# Design review: a nanobody against a winged helix-turn-helix regulator

The starting design is a 118-residue nanobody with no well-defined position on its target, a winged helix-turn-helix transcriptional regulator from Gammaproteobacteria. All structures and outcomes here are computed predictions, not measurements.

Target: MSESSSTPAACPLARTLELVGDRWSLVILREIIKGKHRYGDFSHCAERIPTNILASRLRRLAEHGIIVRVPSRAGSKRHEYHLTPRGAALLPAMQALARWGGAQLAECDAPPAHFLALTAEELPTRDPG

Starting nanobody: QVQLQESGGGLVQAGGSLRLSCAASGTDFRMNVMGWYRQAPGKEREFVATISSLGNAVYADSVKGRFTISRDNAKNTVYLQMNSLKPEDTAVYYCAVVLRSGSDRLYWGQGTQVTVSS

The predicted pose of the binder on its target:
């Protein structure tokens, strides 16, 4: 084999799942897309994310630039979590998963039409700090 | 305060057309999803059509090809063009908006009656 040495590209799906492939990360992002921004909002969602897991997932999402963690106001110890443009770009994949789940899984509600109508371009975002 | 004002309902013969309008005020609609739902007597309110602020539309299967949703963001107005109307389309039609800030609930107008006679 004639070659210059190169590493094969990793599978994009596998690489994506390293960031958001757990039970909770996309649920958190769904809540942010719905307009929730505070830790307490996420801890009280219907899926009942365990407290220690929620904290670690928020940290991981922020470290990878999918969300940003900002103070609610200057000097506040309370924080809010907002999508970045990178995080907003996951919306089409989340919509595809929701369509699949609604169509293929028993006892699963169809995704709301207003969620399916959204585009990534219209989601509010903030730049990473 | 969100305010939604529907208009354009009425009585029409089967096969006919109507155009519904909904003017929205009291919020920033540039980022909001708007739509139409309907409720026939004795039935649950059902989805008809929705449209994002950028014009991406989703329709219920029962109305695809016959109904068209559109919006004019400068006027904060959503429209529903209803063609080839059937008696089964008889219902109160509600305009709806989903607010991005802090809530996932739909806000509703008062509704406008559409009656399709055979």
């Amino acid at each position: 084999m004639s070659e210059s040495s190169s590493t094969p590209a990793a599978c994009p799906l596998a690489r994506t799942l390293e960031l958001v492939g757990d039970r909770w990360s996309l649920v958190i992002l769904r809540e942010i897309i719905k307009g929730k921004h505070r830790y307490g909002d996420f801890s009280h969602c219907a899926e009942r994310i365990p407290t220690n897991i929620l904290a670690s997932r928020l940290r991981r999402l922020a470290e990878h630039g999918i969300i940003v963690r900002v103070p609610s106001r200057a000097g506040s110890k309370r924080h809010e979590y907002h999508l970045t443009p990178r995080g907003a770009a996951l919306l089409p994949a989340m919509q595809a998963l929701a369509r699949w789940g609604g169509a293929q899984l028993a006892e699963c509600d169809a995704p709301p039409a207003h969620f399916l109508a959204l585009t990534a371009e219209e989601l509010p975002t903030r730049d990473p700090g | 305060q969100v305010q939604l004002q529907e208009s354009g309902g009425g009585l029409v013969q089967a096969g006919g057309s109507l155009r519904l309008s909904c003017a929205a005020s009291g919020t920033d609609f540039r980022m909001n999803v708007m739509g139409w739902y309907r409720q026939a007597p004795g039935k649950e309110r059902e989805f008809v059509a929705t449209i994002s602020s950028l014009g991406n539309a989703v329709y219920a299967d029962s109305v695809k090809g016959r109904f068209t949703i559109s919006r004019d963001n400068a006027k904060n107005t959503v429209y529903l063009q209803m063609n080839s109307l059937k008696p089964e389309d008889t219902a109160v039609y509600y305009c709806a908006v989903v607010l991005r800030s802090g809530s996932d609930r739909l806000y509703w107008g008062q509704g406008t009656q559409v009656t399709v006679s055979s």

Numbering is sequential along each chain, with no antibody scheme. Mutations are always in the binder, and target residues are labelled as such. Each mutant is compared with the baseline, the best design up to that point.

## The CDR2 and CDR3 loops

Ser53Leu in CDR2, combined with Leu106Lys in CDR3, ranks worse than the start. One position becomes hydrophobic and the other charged, but neither design docks reliably, so contacts cannot explain the result.

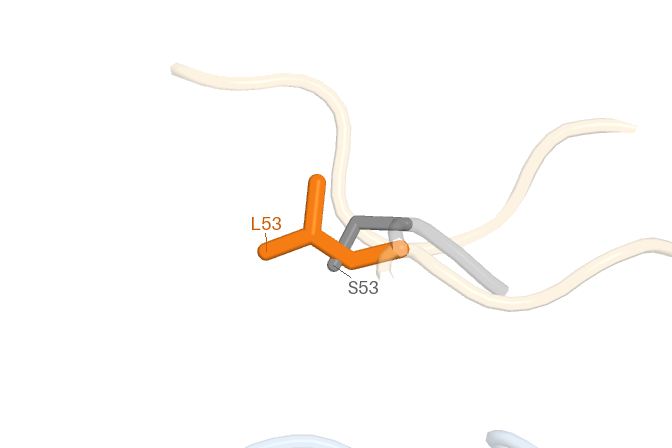
Ser53Leu, with the old binder laid onto the new pose, has no target residue near enough to draw; close-ups show old side chains in gray, new ones in orange and target residues in blue. Here and below, any dashes link polar atoms that lie close in one sampled model; the text counts only contacts that most of the models share.

Arg100Leu with Gly102Arg is predicted to weaken binding. The pair moves a positive charge along CDR3 and removes a flexible glycine. Placement remains uncertain, and the start stays the baseline.

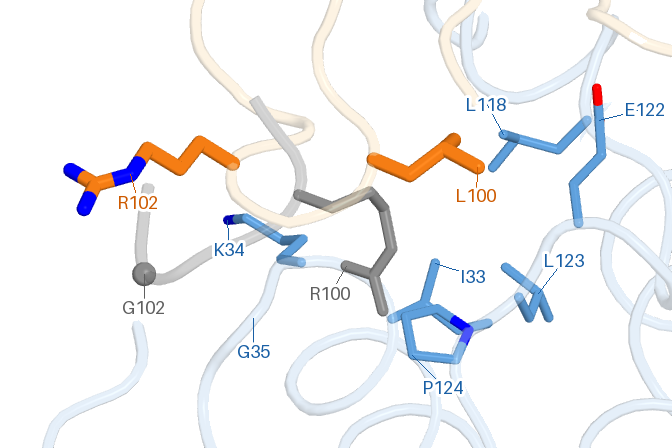
Arg100Leu and Gly102Arg are shown with target residues including Ile33, Lys34, Gly35 and Leu118.

Asp104Glu with Leu106Phe ranks better and becomes the baseline. The nanobody now has a defined pose. Glu104 makes a backbone-to-backbone hydrogen bond with target Lys34, rests against target Lys34 and His114, and hydrogen-bonds to that histidine, which Phe106 also meets. Glutamate's longer reach and an aromatic partner for the histidine ring could both help, but neither mutation is tested alone.

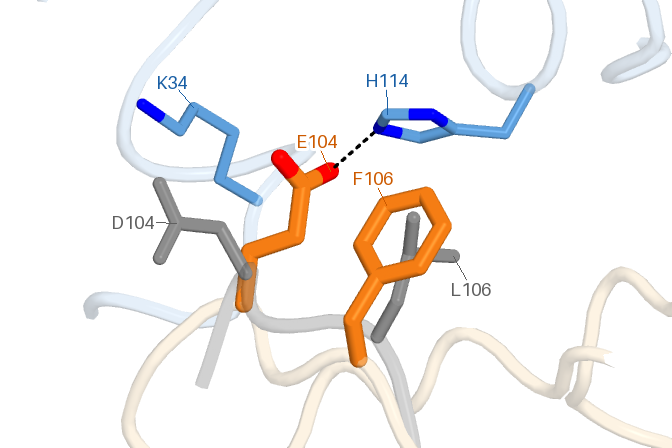
Asp104Glu and Leu106Phe appear beside target Lys34 and His114.

## Around target His114 and Lys34

The CDR3 mutation Val98Thr is predicted to destabilize the complex greatly. Val98 lies against target His114, and the mutant loses the defined pose. Threonine is nearly the same shape as valine, so the likely problem is a hydroxyl where the packing favors a methyl group.

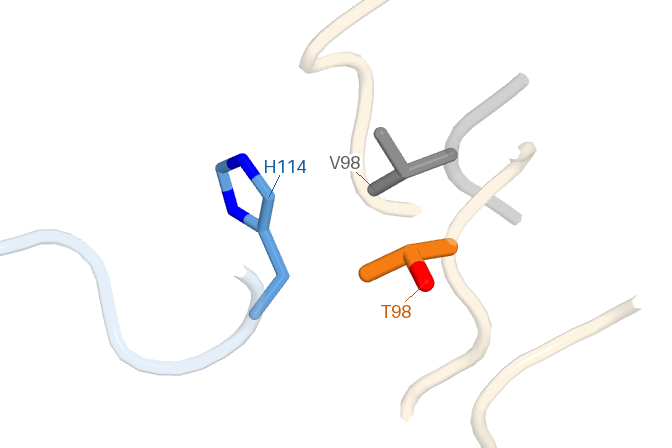
Val98Thr is shown with target His114.

Val33Arg in CDR1, together with Arg100Lys, ranks far worse. In the baseline, Val33 touches target His114 and Leu118, while Arg100 lies along target Lys34 and Leu118. The mutant cannot be placed with confidence. A long, charged arginine may fit poorly in valine's space, though the lysine could also contribute.

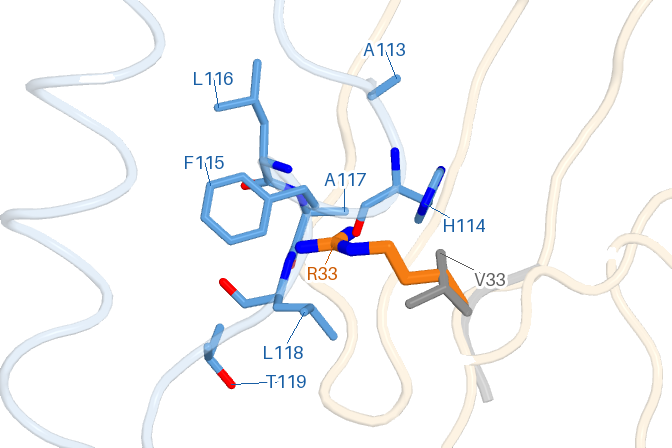
Val33Arg is laid onto the earlier pose, near target residues including His114 and Leu118.

The triple mutant Ser52Thr, Gly102Thr and Glu104Asp is expected to be a much weaker binder. Ser52 in CDR2 sits against target Ala117 and hydrogen-bonds to target Glu122, while the backbones of Gly102 and Glu104 pair with those of target Gly35 and Lys34. No reliable pose survives. The threonines might crowd or constrain their loops, and aspartate might fall short of target His114, but these effects cannot be separated.

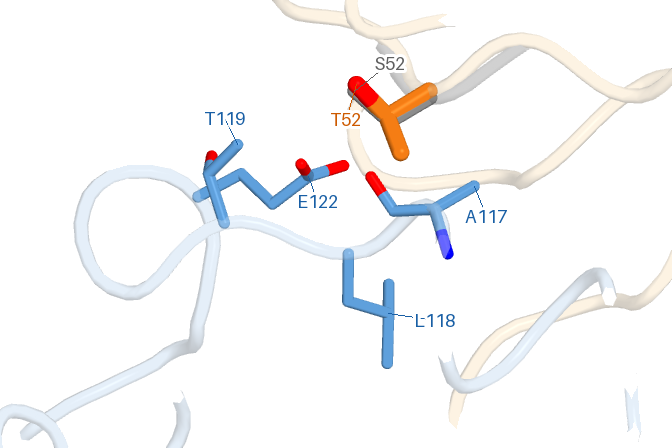
Ser52Thr is overlaid on the earlier pose with target Ala117, Leu118, Thr119 and Glu122.

## CDR2 along target Ala113 to Glu122

Asn56Phe is predicted to weaken binding sharply. Asn56 hydrogen-bonds to the backbone of target Ala117 and contacts target Thr119. A phenyl ring is bulkier and cannot hydrogen-bond as an amide does, which may explain why the mutant has no settled placement.

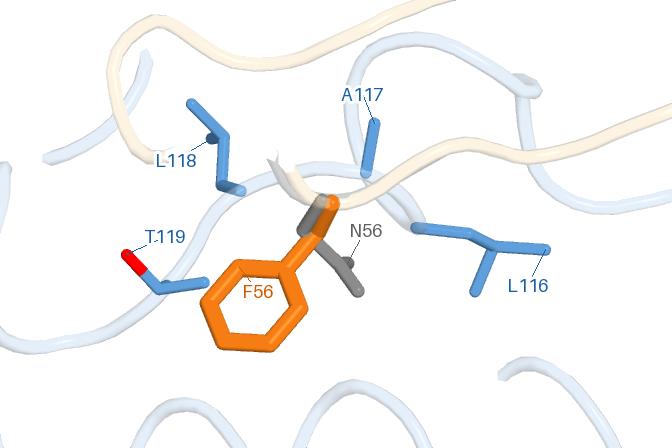
Asn56Phe is laid onto the earlier pose beside target Leu116 through Thr119.

Leu54Ile with Phe106Pro ranks far worse. Leu54 rests on target Glu121 and Glu122, and Phe106 on target His114, whereas the mutant's pose is uncertain. Proline removes the aromatic ring and restricts the backbone, and isoleucine moves a branch point. Either could be costly.

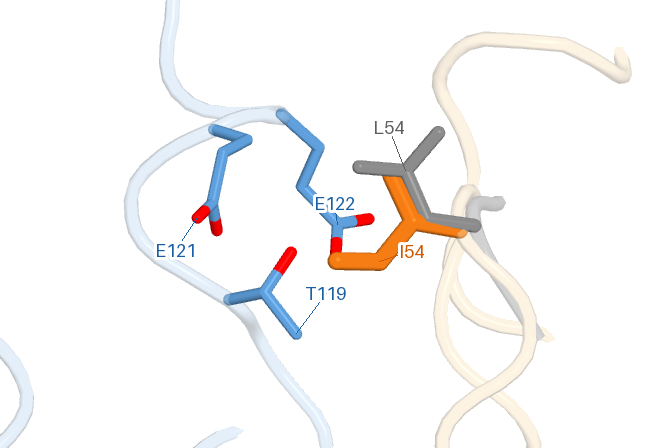
Leu54Ile is overlaid on the earlier pose with target Thr119, Glu121 and Glu122.

On its own, Leu54Ala is predicted to destabilize the complex severely. The shortened side chain leaves no dependable pose. This suggests that leucine's packing against target Glu121 and Glu122 matters: even charged residues offer methylene groups for a hydrophobic neighbor to cover.

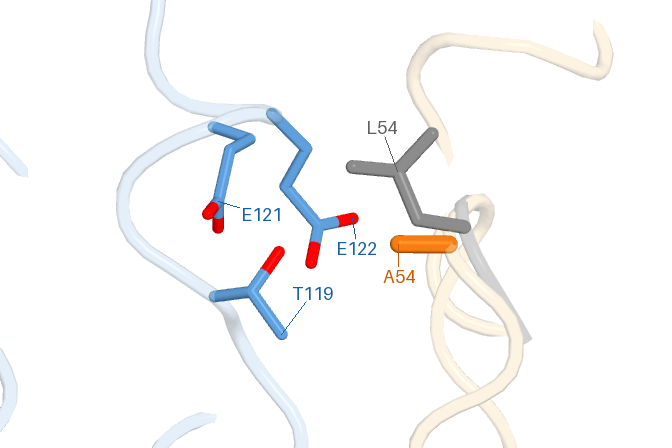
Leu54Ala is shown near target Thr119, Glu121 and Glu122.

Thr50Val is predicted to strengthen binding greatly and is carried forward. Both residues pack against target Ala113, so the partner is unchanged. Replacing a hydroxyl with a methyl keeps the shape and probably suits alanine's nonpolar surface better, avoiding the cost of taking a polar group out of water.

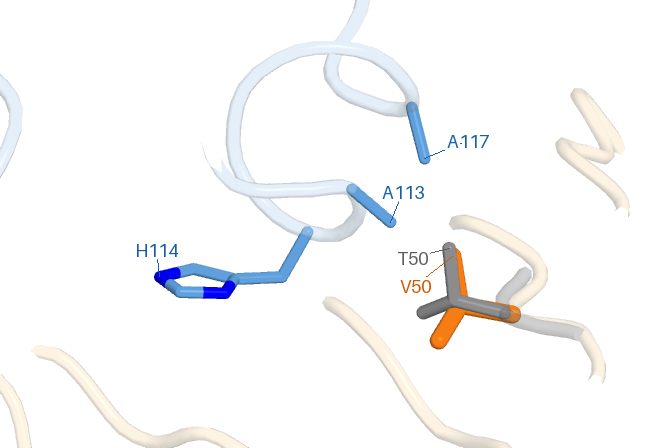
Thr50Val appears with target Ala113, His114 and Ala117.

## CDR3 and the target loop at Gly35

Arg100Trp with Glu104Tyr ranks far worse than the new baseline. Trp100 keeps arginine's contacts with target Lys34 and Leu118 and adds target His114, and the Leu54 backbone gains a hydrogen bond to target Glu122. However, Tyr104 only leans on target Lys34, losing the backbone bond to it and both the packing and the hydrogen bond with target His114. Gly102 also loses its backbone bond to target Gly35. The gains apparently cannot replace CDR3's hydrogen bonds.

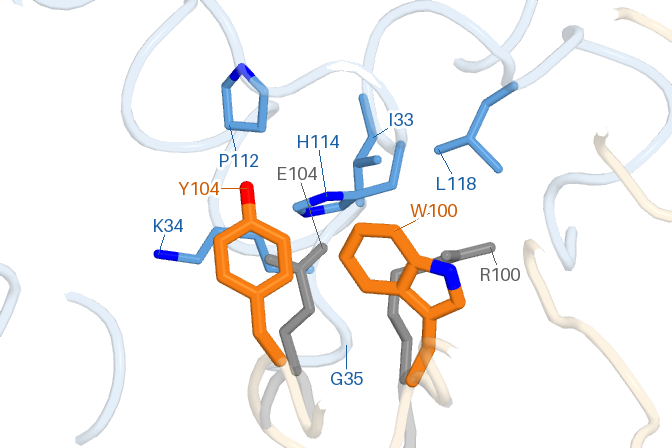
Arg100Trp and Glu104Tyr are shown with target residues including Lys34, Gly35, His114 and Leu118.

With Leu99Pro, the nanobody is expected to be a far weaker binder. Leu99 has no persistent contact with the target, yet the mutant loses its defined pose. The effect is presumably indirect, since proline removes a backbone NH and may reshape CDR3.

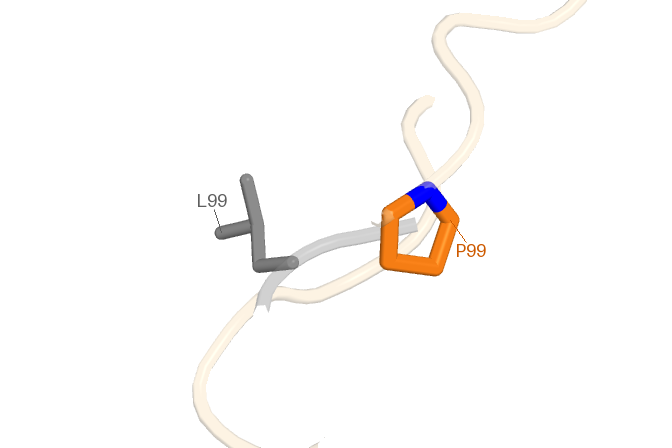
Leu99Pro is shown with no target residue close enough to draw.

## The target patch at Ala113, Leu116 and Ala117

Val50Ile ranks worse. Ile50 still meets target Ala113 and also reaches target His114, but Val33 loses contact with target Leu118, and Gly102 loses its backbone bond to target Gly35. The extra carbon may nudge the partners out of alignment.

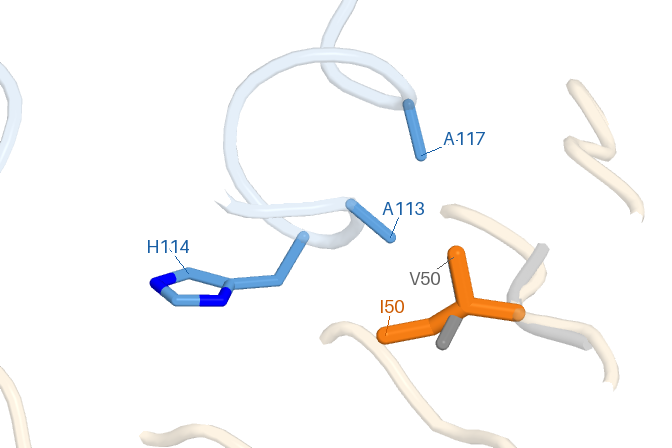
Val50Ile appears beside target Ala113, His114 and Ala117.

Val50Lys with Ser53Asn is predicted to weaken binding greatly. In the baseline, Val50 covers target Ala113 and Ser53 only grazes target Glu122; the mutant does not dock convincingly. A charge on a nonpolar patch is a plausible cause, although Ser53Asn may share responsibility.

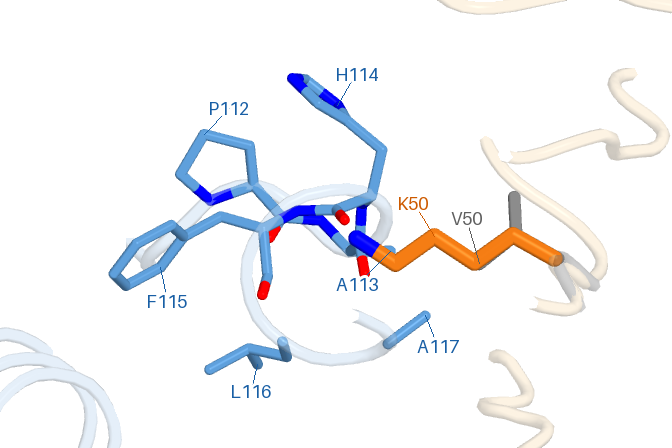
Val50Lys is laid onto the earlier pose alongside target Pro112 through Ala117.

Together, Phe29Ile, Met31Lys and Val58Leu are predicted to stabilize the complex, and all three enter the baseline. CDR1 positions 29 and 31 make no lasting target contact before or after. Leu58, like the valine it replaces, lies against target Leu116 and Ala117. Nearby, Ser52 picks up packing with target Ala117, while Asn56 loses its contact with target Thr119. Leucine may fill this nonpolar site better, but the CDR1 mutations could also act indirectly.

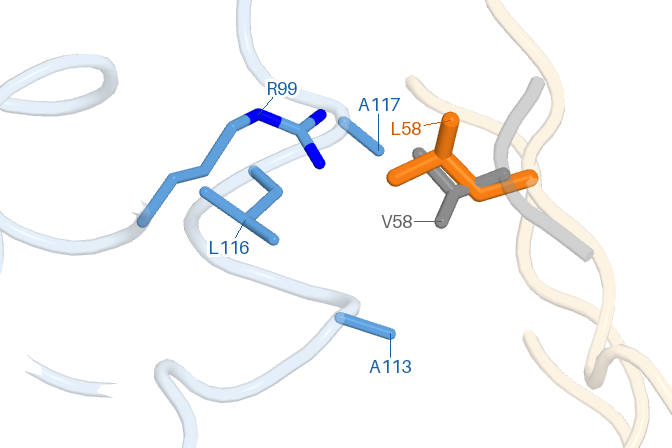
Val58Leu is shown with target Arg99, Ala113, Leu116 and Ala117.

## Across the interface, from target Ile33 to Glu122

The combination of Val33Gln, Arg100Trp and Ser103Ala ranks far worse. In this baseline, Val33 contacts target His114, Arg100 hydrogen-bonds to the backbone of target Ile33 and rests on target Lys34, and Ser103 brushes target Lys34 and Gly35. The mutant has no trustworthy pose. Added polarity at 33 and the loss of arginine's flexible, hydrogen-bonding side chain are both possible causes.

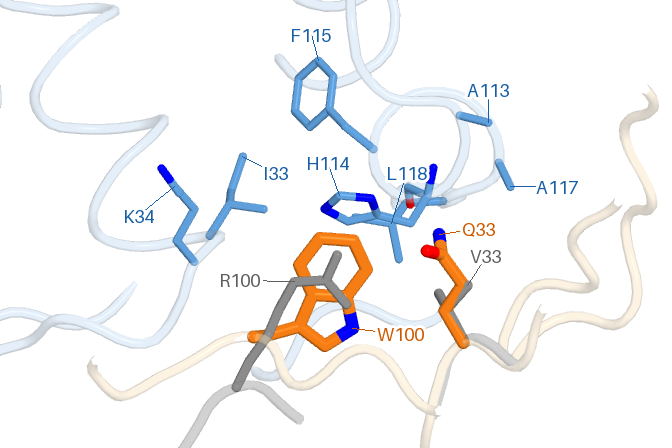
Arg100Trp and Val33Gln are overlaid on the earlier pose near target Ile33, Lys34, His114 and Leu118.

Leu54Ile with Ser103Ala is expected to give a weaker binder. Ile54 keeps contact with target Glu122 but trades target Glu121 for Thr119. Ala103 remains peripheral, skimming target Lys34, Gly35 and now Lys36. The shifted packing fits a preference for leucine's shape at 54, though the lost serine hydroxyl may matter too.

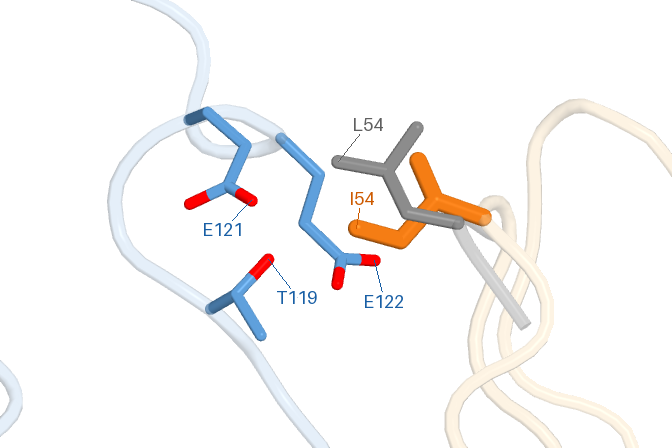
Leu54Ile appears with target Thr119, Glu121 and Glu122.

Val50Arg with Asn56Gln is predicted to destabilize the complex greatly. Val50 sits on target Ala113 and Asn56 bonds to the backbone of target Ala117, while the mutant's placement is unresolved. Arginine probably brings too much bulk and charge, and glutamine's extra methylene may misplace the amide.

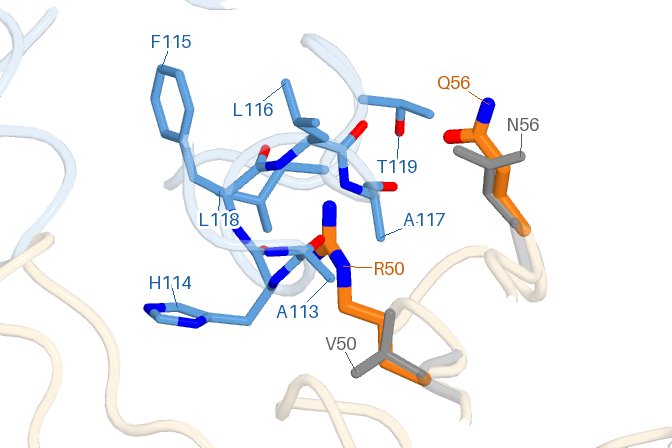
Asn56Gln and Val50Arg are laid onto the earlier pose beside target Ala113 through Thr119.

## The interface as a whole

The best design carries Phe29Ile, Met31Lys, Thr50Val, Val58Leu, Asp104Glu and Leu106Phe. It ranks far better than the start, and its interface is predicted with moderate confidence.

Final nanobody: QVQLQESGGGLVQAGGSLRLSCAASGTDIRKNVMGWYRQAPGKEREFVAVISSLGNALYADSVKGRFTISRDNAKNTVYLQMNSLKPEDTAVYYCAVVLRSGSERFYWGQGTQVTVSS

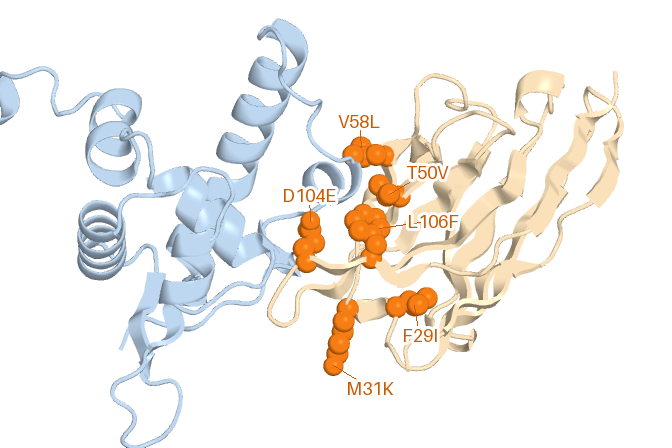
The final complex shows the target in pale blue and the binder in pale orange, with side chains that differ from the start as orange spheres.

The predictions favor closely fitting nonpolar side chains on the target's helical surface from Ala113 to Ala117. Binder Val50 and framework Phe47 cover target Ala113, binder Val33, Val98 and Phe106 surround target His114, and binder Leu58 meets target Leu116 and Ala117. The clearest evidence is for valine, which outranks threonine at both 50 and 98, and isoleucine at 50. Support for Leu58 and Phe106 comes only from combined mutations, and Phe47 is untested.

Around this patch, the models favor well-placed hydrogen bonds. In CDR2, Ser52 and Ser53 bond to target Glu122 and Asn56 to the backbone of target Ala117, while Leu54 supplies hydrophobic bulk against target Glu121 and Glu122. In CDR3, Arg100, Gly102 and Glu104 engage the target backbone from Ile33 to Gly35, and Glu104 also bonds to target His114. These CDR3 residues and the serines change only in combinations, so their individual importance is less certain.

The predictions argue against polar or larger residues at 50, a hydroxyl at 98, trimming Leu54, phenylalanine at 56 and proline in CDR3. Less directly, they disfavor long polar side chains at 33 and large aromatics at 100 and 104. Extra packing is not expected to help when it comes at the cost of CDR3's backbone hydrogen bonds.